Client: What is the target, and where does the binder sit?

Consultant: It is a winged helix-turn-helix transcriptional regulator from Fusobacterium. The site spans its strands and the neighboring loops and helices, with hydrophobic side chains set among charged ones. Every structure here is a model, and every effect on binding comes from calculation rather than experiment.

Client: The target sequence is: MEESSLKDTLFSYMSRLHNKGDVFLCDELKKRGITGLVYSHISIIAILSIYKVLSMKEVSEKISKDKSTVTTLVNKLVKLGYVKKSISLEDKRVIFLSLEKKADEITEIISEVSQIFEKKVETILGPCDIDLLMRILNKLVNNF

The starting minibinder, 78 residues long, is: GLSPEEREEREERRKARARRENDAAIINAAIPMGDPKAREALERLKRRLEENGELSEAENSRLSEIVYKVRKALEARQ

Predicted structure:
């Protein structure tokens, strides 16, 4: 990989678009009065909304963060009342995570912001290209 | 207005109601997805929640375990 071509790699484009999305989401949350949360907190809430109950290990795997980082993130979400922990009865080393009702305020905002972000992308690309992009991204995500 | 003690008590009752409603929603959503054994266990938890207004720590762990297993079973079929 030559230096002049690094910014035109698939990794580079994916990273830069992710960062733009991250900034966009955090800014929209701030406008709605949700502060003190970083993107990784929001990611945990989002995957718990989808999967309902995940182990600590599964959360670590899904957001690609190490155990100590996830522990810190989860403990803040528990303190804020968004997440609860429960210990598995079958294996007391396993900790389950799930959302509290208060998390609805975050998941509702995530849904609204996601729609706004998608409309912005559609304005840039046009409706045909956004549909194609979504199909391509879905295929990549589900086959790695 | 309310004393500090009265505000704290009101807030705790609000949290308890919210948790009760959230637990009921989780149970109700999981029932149709479970096999007969999981469904029976979820119905028992639902009755306990209705009777007591809350689930015990052990019952919360059992709910989480059942919901986790139901999800794992559904993922395995995909």
């Amino acid at each position: 990989m030559e230096e002049s071509s690094l910014k035109d790699t698939l990794f580079s484009y994916m990273s830069r678009l992710h960062n733009k999305g991250d900034v966009f989401l955090c800014d929209e949350l701030k406008k709605r009065g949700i502060t003190g949360l970083v993107y990784s907190h929001i990611s945990i809430i989002a995957i718990l909304s989808i999967y309902k109950v995940l182990s600590m290990k599964e959360v670590s795997e899904k957001i690609s963060k190490d155990k100590s980082t996830v522990t810190t993130l989860v403990n803040k979400l528990v303190k804020l009342g968004y997440v609860k922990k429960s210990i598995s009865l079958e294996d007391k080393r396993v900790i389950f995570l799930s959302l509290e009702k208060k998390a609805d305020e975050i998941t509702e905002i995530i849904s609204e912001v996601s729609q706004i972000f998608e409309k912005k992308v559609e304005t840039i690309l046009g409706p045909c290209d956004i549909d194609l992009l979504m199909r391509i991204l879905n295929k990549l995500v589900n086959n790695f | 207005g309310l004393s500090p003690e009265e505000r704290e008590e009101r807030e705790e009752r609000r949290k308890a109601r919210a948790r009760r409603e959230n637990d009921a929603a989780i149970i109700n959503a999981a029932i149709p997805m479970g096999d007969p054994k999981a469904r029976e266990a979820l119905e028992r938890l639902k009755r306990r929640l209705e009777e007591n207004g809350e689930l015990s720590e052990a019952e919360n762990s059992r709910l989480s375990e059942i919901v986790y297993k139901v999800r794992k079973a559904l993922e395995a079929r995909q």

What holds them together?

Consultant: Mostly binder helix 3. Its Ser64, Glu65 and Tyr68 surround target Phe96, Val67 meets target Val53, and Arg71 and Lys72 form salt bridges with target Glu58. From helix 1, Ala18 and Asn22 rest against target Lys101, while Asp23 pairs with target Lys84.

Client: What does the first round's mutation, Glu65→Val in helix 3, do?

Consultant: Computed binding goes down sharply. Glu65 hydrogen-bonds to target Ser88 and the Leu89 backbone while lying against Glu90 and Phe96. Valine's side chain cannot form those bonds, a possible cause, though the variant has no reliable placement to inspect.

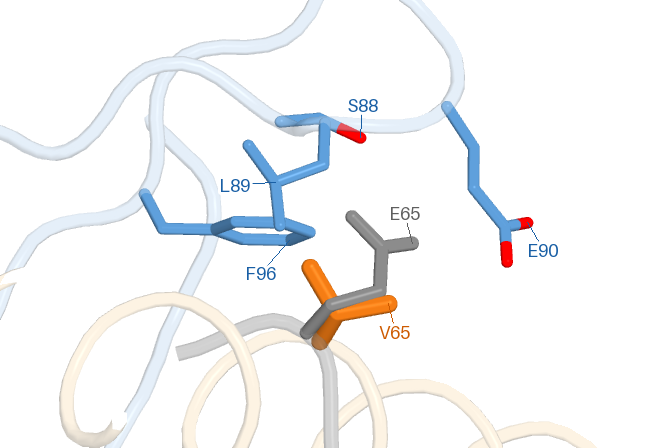
Glu65→Val, with the old side chain gray, the new one orange, and target Ser88, Leu89, Glu90 and Phe96 blue. Dashes in these pictures mark polar contacts in a single prediction; some don't hold up in repeat predictions, and the text doesn't count them.

Client: What about Ala18→Trp/Tyr68→Arg, in helices 1 and 3?

Consultant: The pair is expected to reduce affinity greatly, and the binding geometry becomes uncertain. Tryptophan may crowd target Lys101, where alanine fits, while arginine removes the ring lying against target Glu58 and Phe96. Either could be responsible.

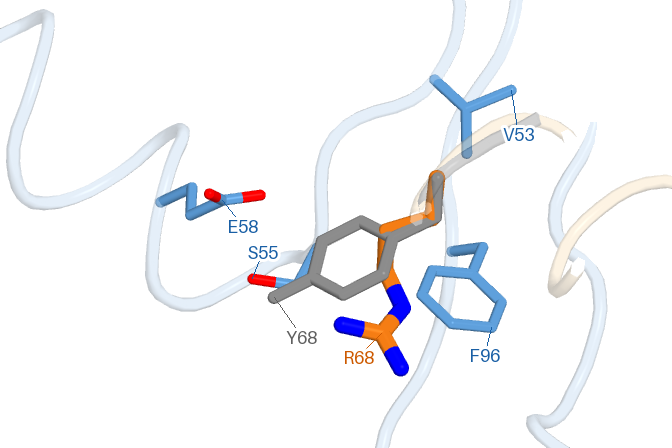
Tyr68→Arg, superimposed on the earlier design's pose, with target Val53, Ser55, Glu58 and Phe96.

Client: And Arg71→Gln, farther along helix 3?

Consultant: Computed binding goes down. Arg71 touches target Tyr51, hydrogen-bonds to the backbone of target Val53 and pairs with target Glu58. Glutamine's contacts cannot be assigned reliably, but it is shorter and neutral, so lost reach and charge are plausible causes.

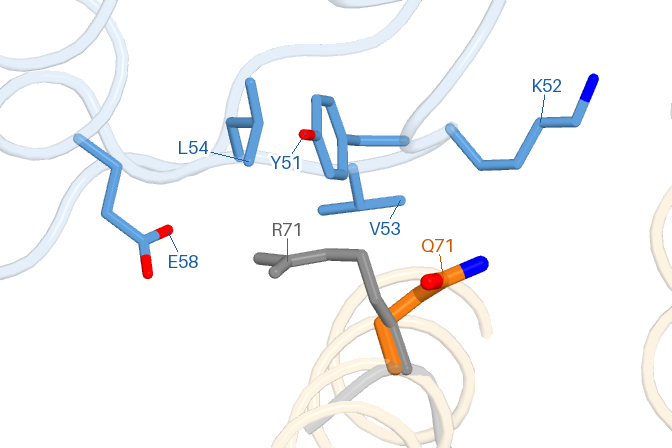
Arg71→Gln near target Tyr51, Val53 and Glu58.

Client: How does Arg14→Glu/Asn22→Val fare in helix 1?

Consultant: It is expected to enhance affinity and becomes the working design. Position 14 makes no lasting contact either way. Val22 gives up asparagine's hydrogen bond to the target's Leu99 backbone but stays against Lys101, whose hydrocarbon stem may suit valine. Binder Glu21 gains a salt bridge to that lysine, while Glu65 loses its bond to target Leu89. Neither mutation can be credited alone.

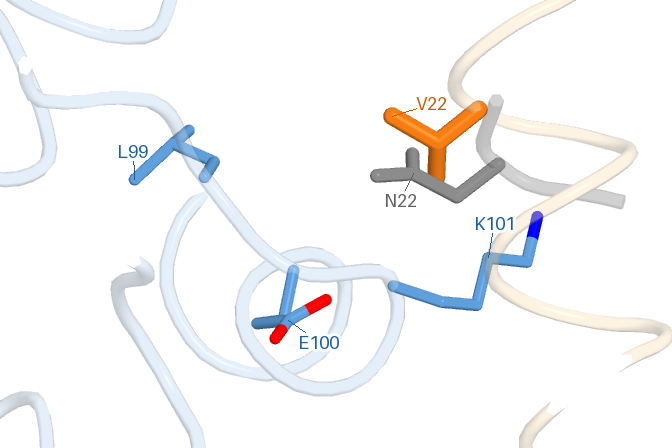
Asn22→Val beside target Leu99, Glu100 and Lys101.

Client: What follows from Asp23→Gln in the same helix?

Consultant: Computed binding drops. The salt bridge to target Lys84 disappears, and neutral glutamine finds no regular partner. Binder Ala29 picks up contact with target Lys52, but Ser61 and Ser64 lose their hydrogen bonds to target Ile87 and Ser86, suggesting that the disturbance reaches helix 3.

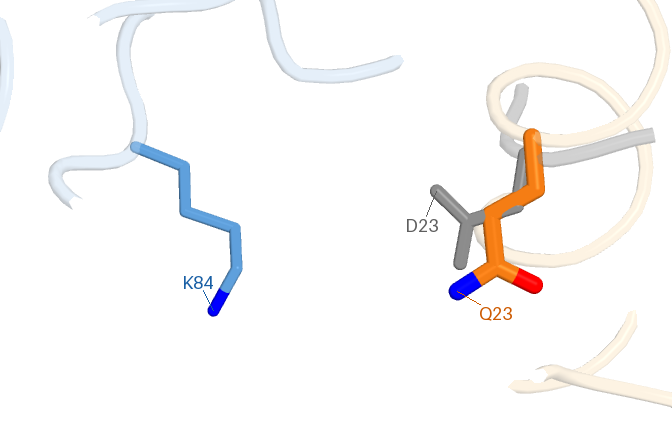
Asp23→Gln with target Lys84.

Client: What about Arg62→Lys/Glu65→His in helix 3?

Consultant: That is expected to reduce affinity. Lys62 loses arginine's faint contact with target Leu89. His65 hydrogen-bonds to target Glu90, replacing a pairing of like charges, but gives up target Ser88 and Phe96. Binder Arg19 gains contacts, while Asp23 loses its salt bridge and Ser61 and Ser64 their hydrogen bonds. The losses seem to outweigh the gains.

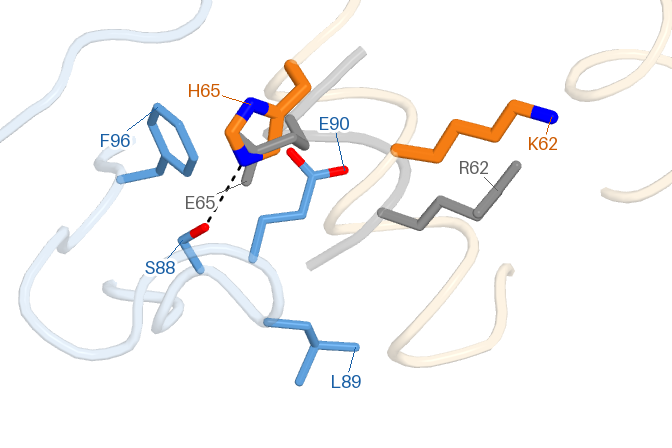
Arg62→Lys/Glu65→His facing target Ser88, Leu89, Glu90 and Phe96.

Client: And Asp23→Glu/Glu65→Ile/Arg71→Val, across both helices?

Consultant: Computed binding falls steeply, with no dependable arrangement of the complex. Glu23 retains the charge that suits target Lys84, though on a longer side chain. Isoleucine and valine cannot reproduce the polar links to target Ser88, Val53 and Glu58, which may explain the fall, but the effects are entangled.

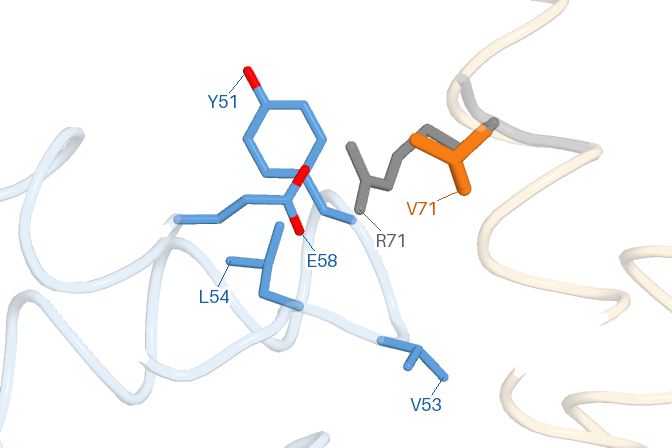
Arg71→Val, overlaid on the earlier design's pose, with target Tyr51, Val53, Leu54 and Glu58.

Client: What does Ala18→Gly do in helix 1?

Consultant: Computed binding goes up, and Gly18 joins the working design. Alanine's methyl group rests on target Lys101, whereas glycine only grazes it. Extra room might let the helix settle, but no new contact accounts for the gain.

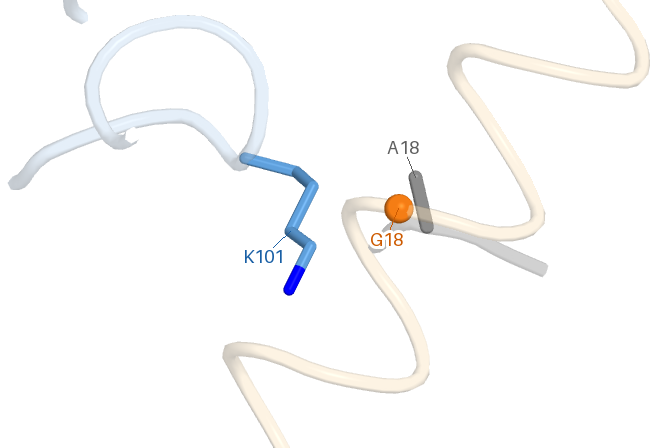
Ala18→Gly next to target Lys101.

Client: And Lys15→Gly, a turn earlier?

Consultant: This mutation is expected to reduce affinity. Lysine's slight contact with target Glu100 vanishes, although binder Val22 now meets that glutamate. Losing a positive charge near an acid, or loosening the helix with another glycine, could be the cost.

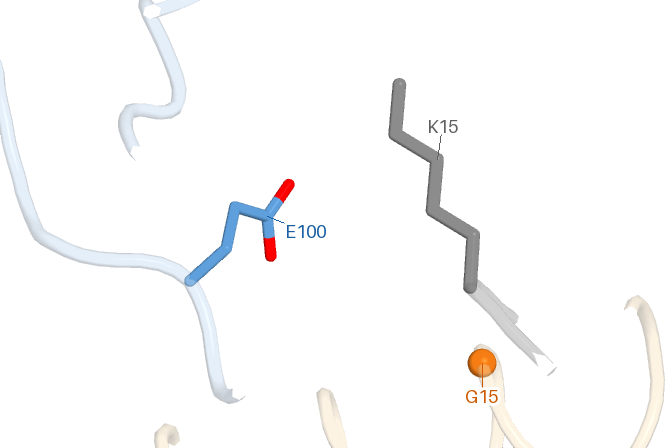
Lys15→Gly with target Glu100.

Client: How does the round with Glu65→Asp/Lys69→Gln/Arg71→Ser, all in helix 3, turn out?

Consultant: Computed binding goes far down. Asp65 keeps glutamate's partners and adds a hydrogen bond to the target's Leu89 backbone. However, Gln69 loses the salt bridge to target Glu90, and Ser71 merely brushes target Tyr51, without arginine's bonds to Val53 and Glu58. Removing two positive charges opposite acids is a likely cause, consistent with Arg71→Gln.

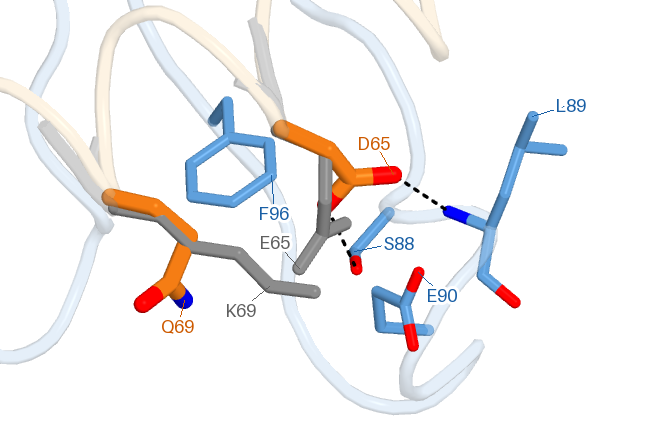
Glu65→Asp/Lys69→Gln alongside target Ser88, Leu89, Glu90 and Phe96.

Client: What about Lys15→Tyr/Glu65→Gln/Val67→Ile?

Consultant: Together they are expected to reduce affinity. Gln65 preserves the bond to target Ser88 and the packing against Glu90 and Phe96, without the like charge. Ile67 still meets target Val53, and Tyr15 loses lysine's light touch on target Glu100. These contacts explain little, though both variants that replace Lys15 fare worse.

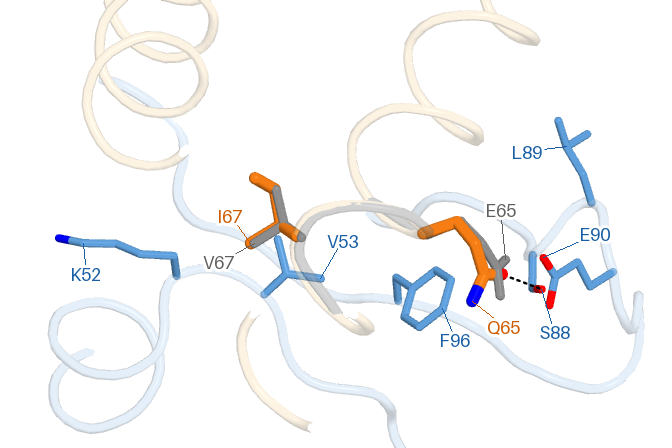
Glu65→Gln/Val67→Ile among target Val53, Ser88, Glu90 and Phe96.

Client: And Glu21→Asp/Glu65→Asp/Tyr68→Trp?

Consultant: Computed binding is essentially unchanged, so the working design stays. In helix 1, the shorter Asp21 loses the salt bridge to target Lys101, and Asp23 loses its own to target Lys84. Meanwhile Asp65 adds a bond to the target's Leu89 backbone, and Trp68 hydrogen-bonds to target Glu58 while keeping a ring against Phe96. Gains and losses may cancel.

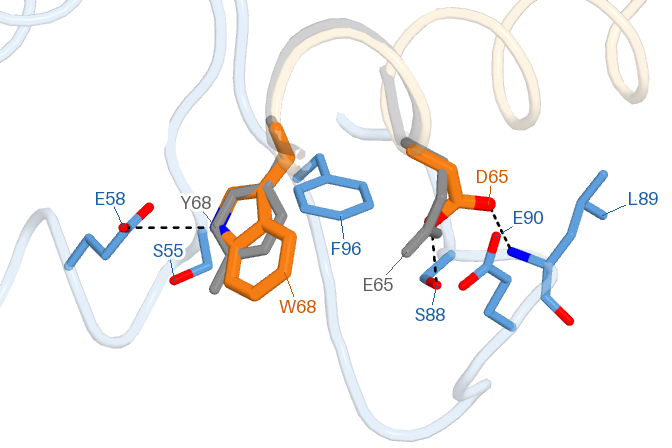
Glu65→Asp/Tyr68→Trp with target Glu58, Ser88, Leu89, Glu90 and Phe96.

Client: What happens with Arg19→Gly/Tyr68→Lys, in helices 1 and 3?

Consultant: Computed binding plunges, and the binder cannot be placed with confidence. Glycine removes the side chain that pairs with target Glu100. Lysine might attract target Glu58, but lacks tyrosine's flat surface for target Phe96. Both losses could contribute.

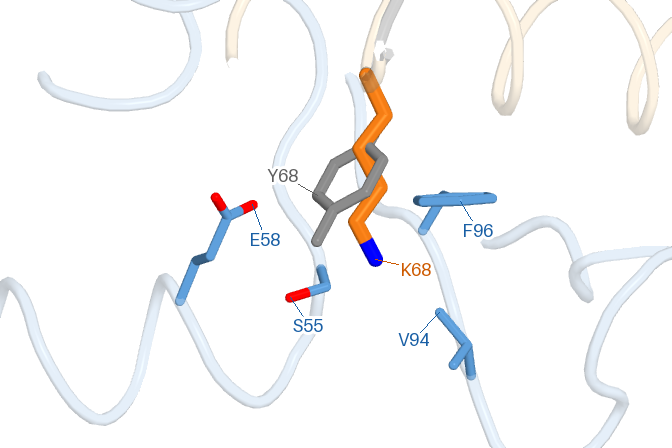
Tyr68→Lys, mapped onto the earlier design's pose, with target Ser55, Glu58, Val94 and Phe96.

Client: And Tyr68→Glu alone?

Consultant: It is expected to reduce affinity severely. No trustworthy pose emerges, but glutamate would remove the ring against target Phe96 and put a negative charge near target Glu58. Since variants with arginine or lysine here also fare badly, while the one with tryptophan holds level, the ring appears to matter beyond charge.

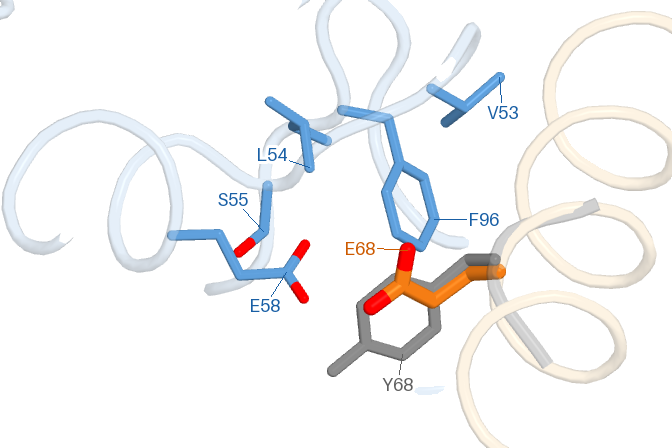
Tyr68→Glu, superimposed on the earlier design's pose, near target Val53, Ser55, Glu58 and Phe96.

Client: What does Gly18→Arg/Arg62→Met do?

Consultant: Computed binding goes down a long way. In the working design, Arg62 now forms a salt bridge with target Glu90; neutral methionine loses it and only skims target Leu89. Arg18 lies against target Lys101, adding bulk and positive charge where glycine is favored over alanine. Either change could hurt.

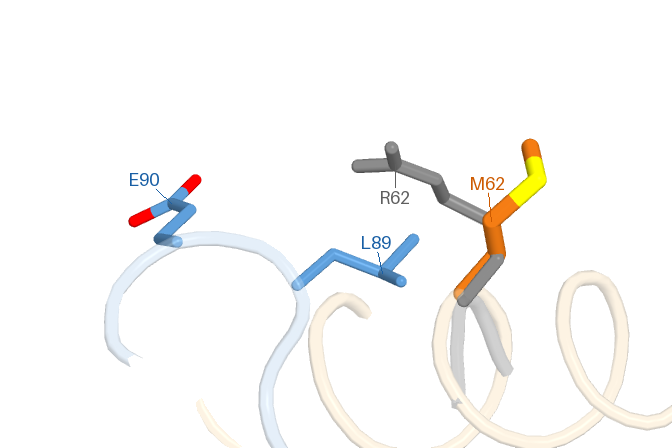
Arg62→Met beside target Leu89 and Glu90.

Client: How about Leu74→Val, late in helix 3?

Consultant: Computed binding stays about level, and the working design keeps leucine. Neither side chain engages the target consistently, which probably explains the indifference. Binder Glu75 no longer sits close to target Glu58, without evident benefit.

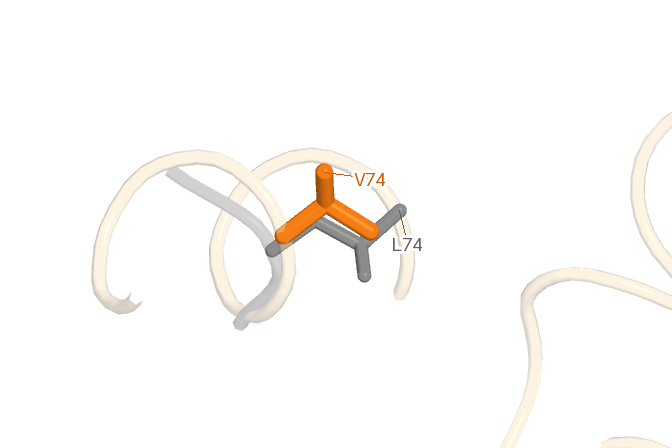
Leu74→Val, with no target residue near enough to draw.

Client: And Ala16→Arg/Asn60→Gln/Ser64→Ala?

Consultant: This set is expected to enhance affinity, and all three enter the working design. Position 16, in helix 1, has no regular target partner before or after. In helix 3, Asn60 only brushes target Lys84 and Ser86, whereas the longer glutamine lies against Lys84 and hydrogen-bonds to it. Ala64 gives up the bond to target Ser86 but retains contact with Phe96. Binder Asp23 loses its salt bridge, while Arg19 settles against target Lys84 and bonds to Ser98 and the Leu99 backbone. The new network may explain the gain, though no mutation is isolated.

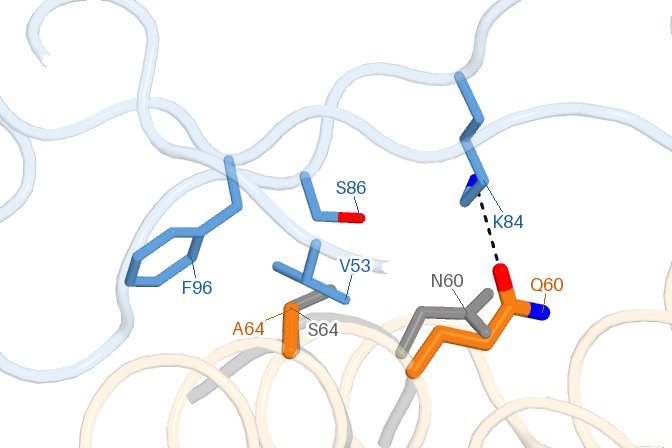
Asn60→Gln/Ser64→Ala facing target Val53, Lys84, Ser86 and Phe96.

Client: What comes of Ala58→Ser/Ala64→Val/Glu65→Phe in helix 3?

Consultant: Computed binding goes down. Position 58 still just grazes target Leu89, and Val64 adds contact with target Val53. Phe65 stays against target Glu90 and Phe96 but cannot bond to Ser88. Binder Lys69 also loses its salt bridge, and Gln60 its packing against target Lys84. Added hydrophobic bulk apparently fails to repay those losses.

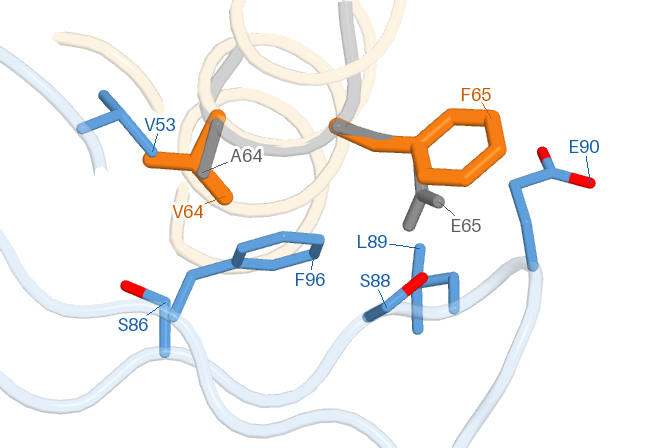
Ala64→Val/Glu65→Phe with target Val53, Ser88, Glu90 and Phe96.

Client: Which design is best overall?

Consultant: The one carrying Arg14→Glu/Ala16→Arg/Ala18→Gly/Asn22→Val/Asn60→Gln/Ser64→Ala. Its computed binding is far above the starting design's, and its interface is predicted with confidence.

Its sequence is: GLSPEEREEREEREKRRGRREVDAAIINAAIPMGDPKAREALERLKRRLEENGELSEAEQSRLAEIVYKVRKALEARQ

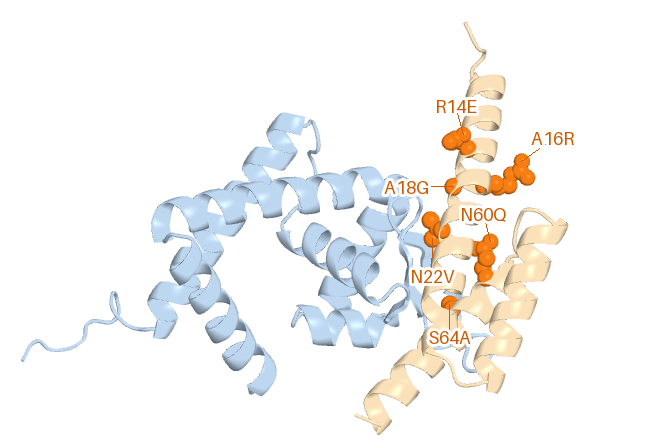
The whole final complex, with the target pale blue, the binder pale orange and side chains that differ from the start as orange spheres.

Client: So what does this target want from a binder?

Consultant: In helix 3, the predictions favor an aromatic residue at 68 against target Phe96, and arginine at 71 reaching target Tyr51, Val53 and Glu58. At 65 they favor an acid that hydrogen-bonds to target Ser88, despite nearby Glu90: glutamate, or possibly aspartate. Ala64 and Val67 supply compact nonpolar contacts, Ser61 bonds to the target's Ile87 backbone, and Lys69 and Lys72 answer target Glu90 and Glu58. Binder Glu57 and Gln60 engage target Lys84.

In helix 1, they favor glycine at 18 and lysine at 15, with Arg19 reaching target Ser98 through Glu100, and Glu21 and Val22 meeting target Lys101. Aspartate does better than glutamine at 23, although its salt bridge is absent from the final model. Support for Arg19, Val22, Gln60 and Ala64 comes only from combined mutations, so it is less certain.

The predictions argue against hydrophobic replacements at 65, charged ones at 68, shorter neutral ones at 71, and probably bulk at 18 or the removal of positive charges facing the target's glutamates.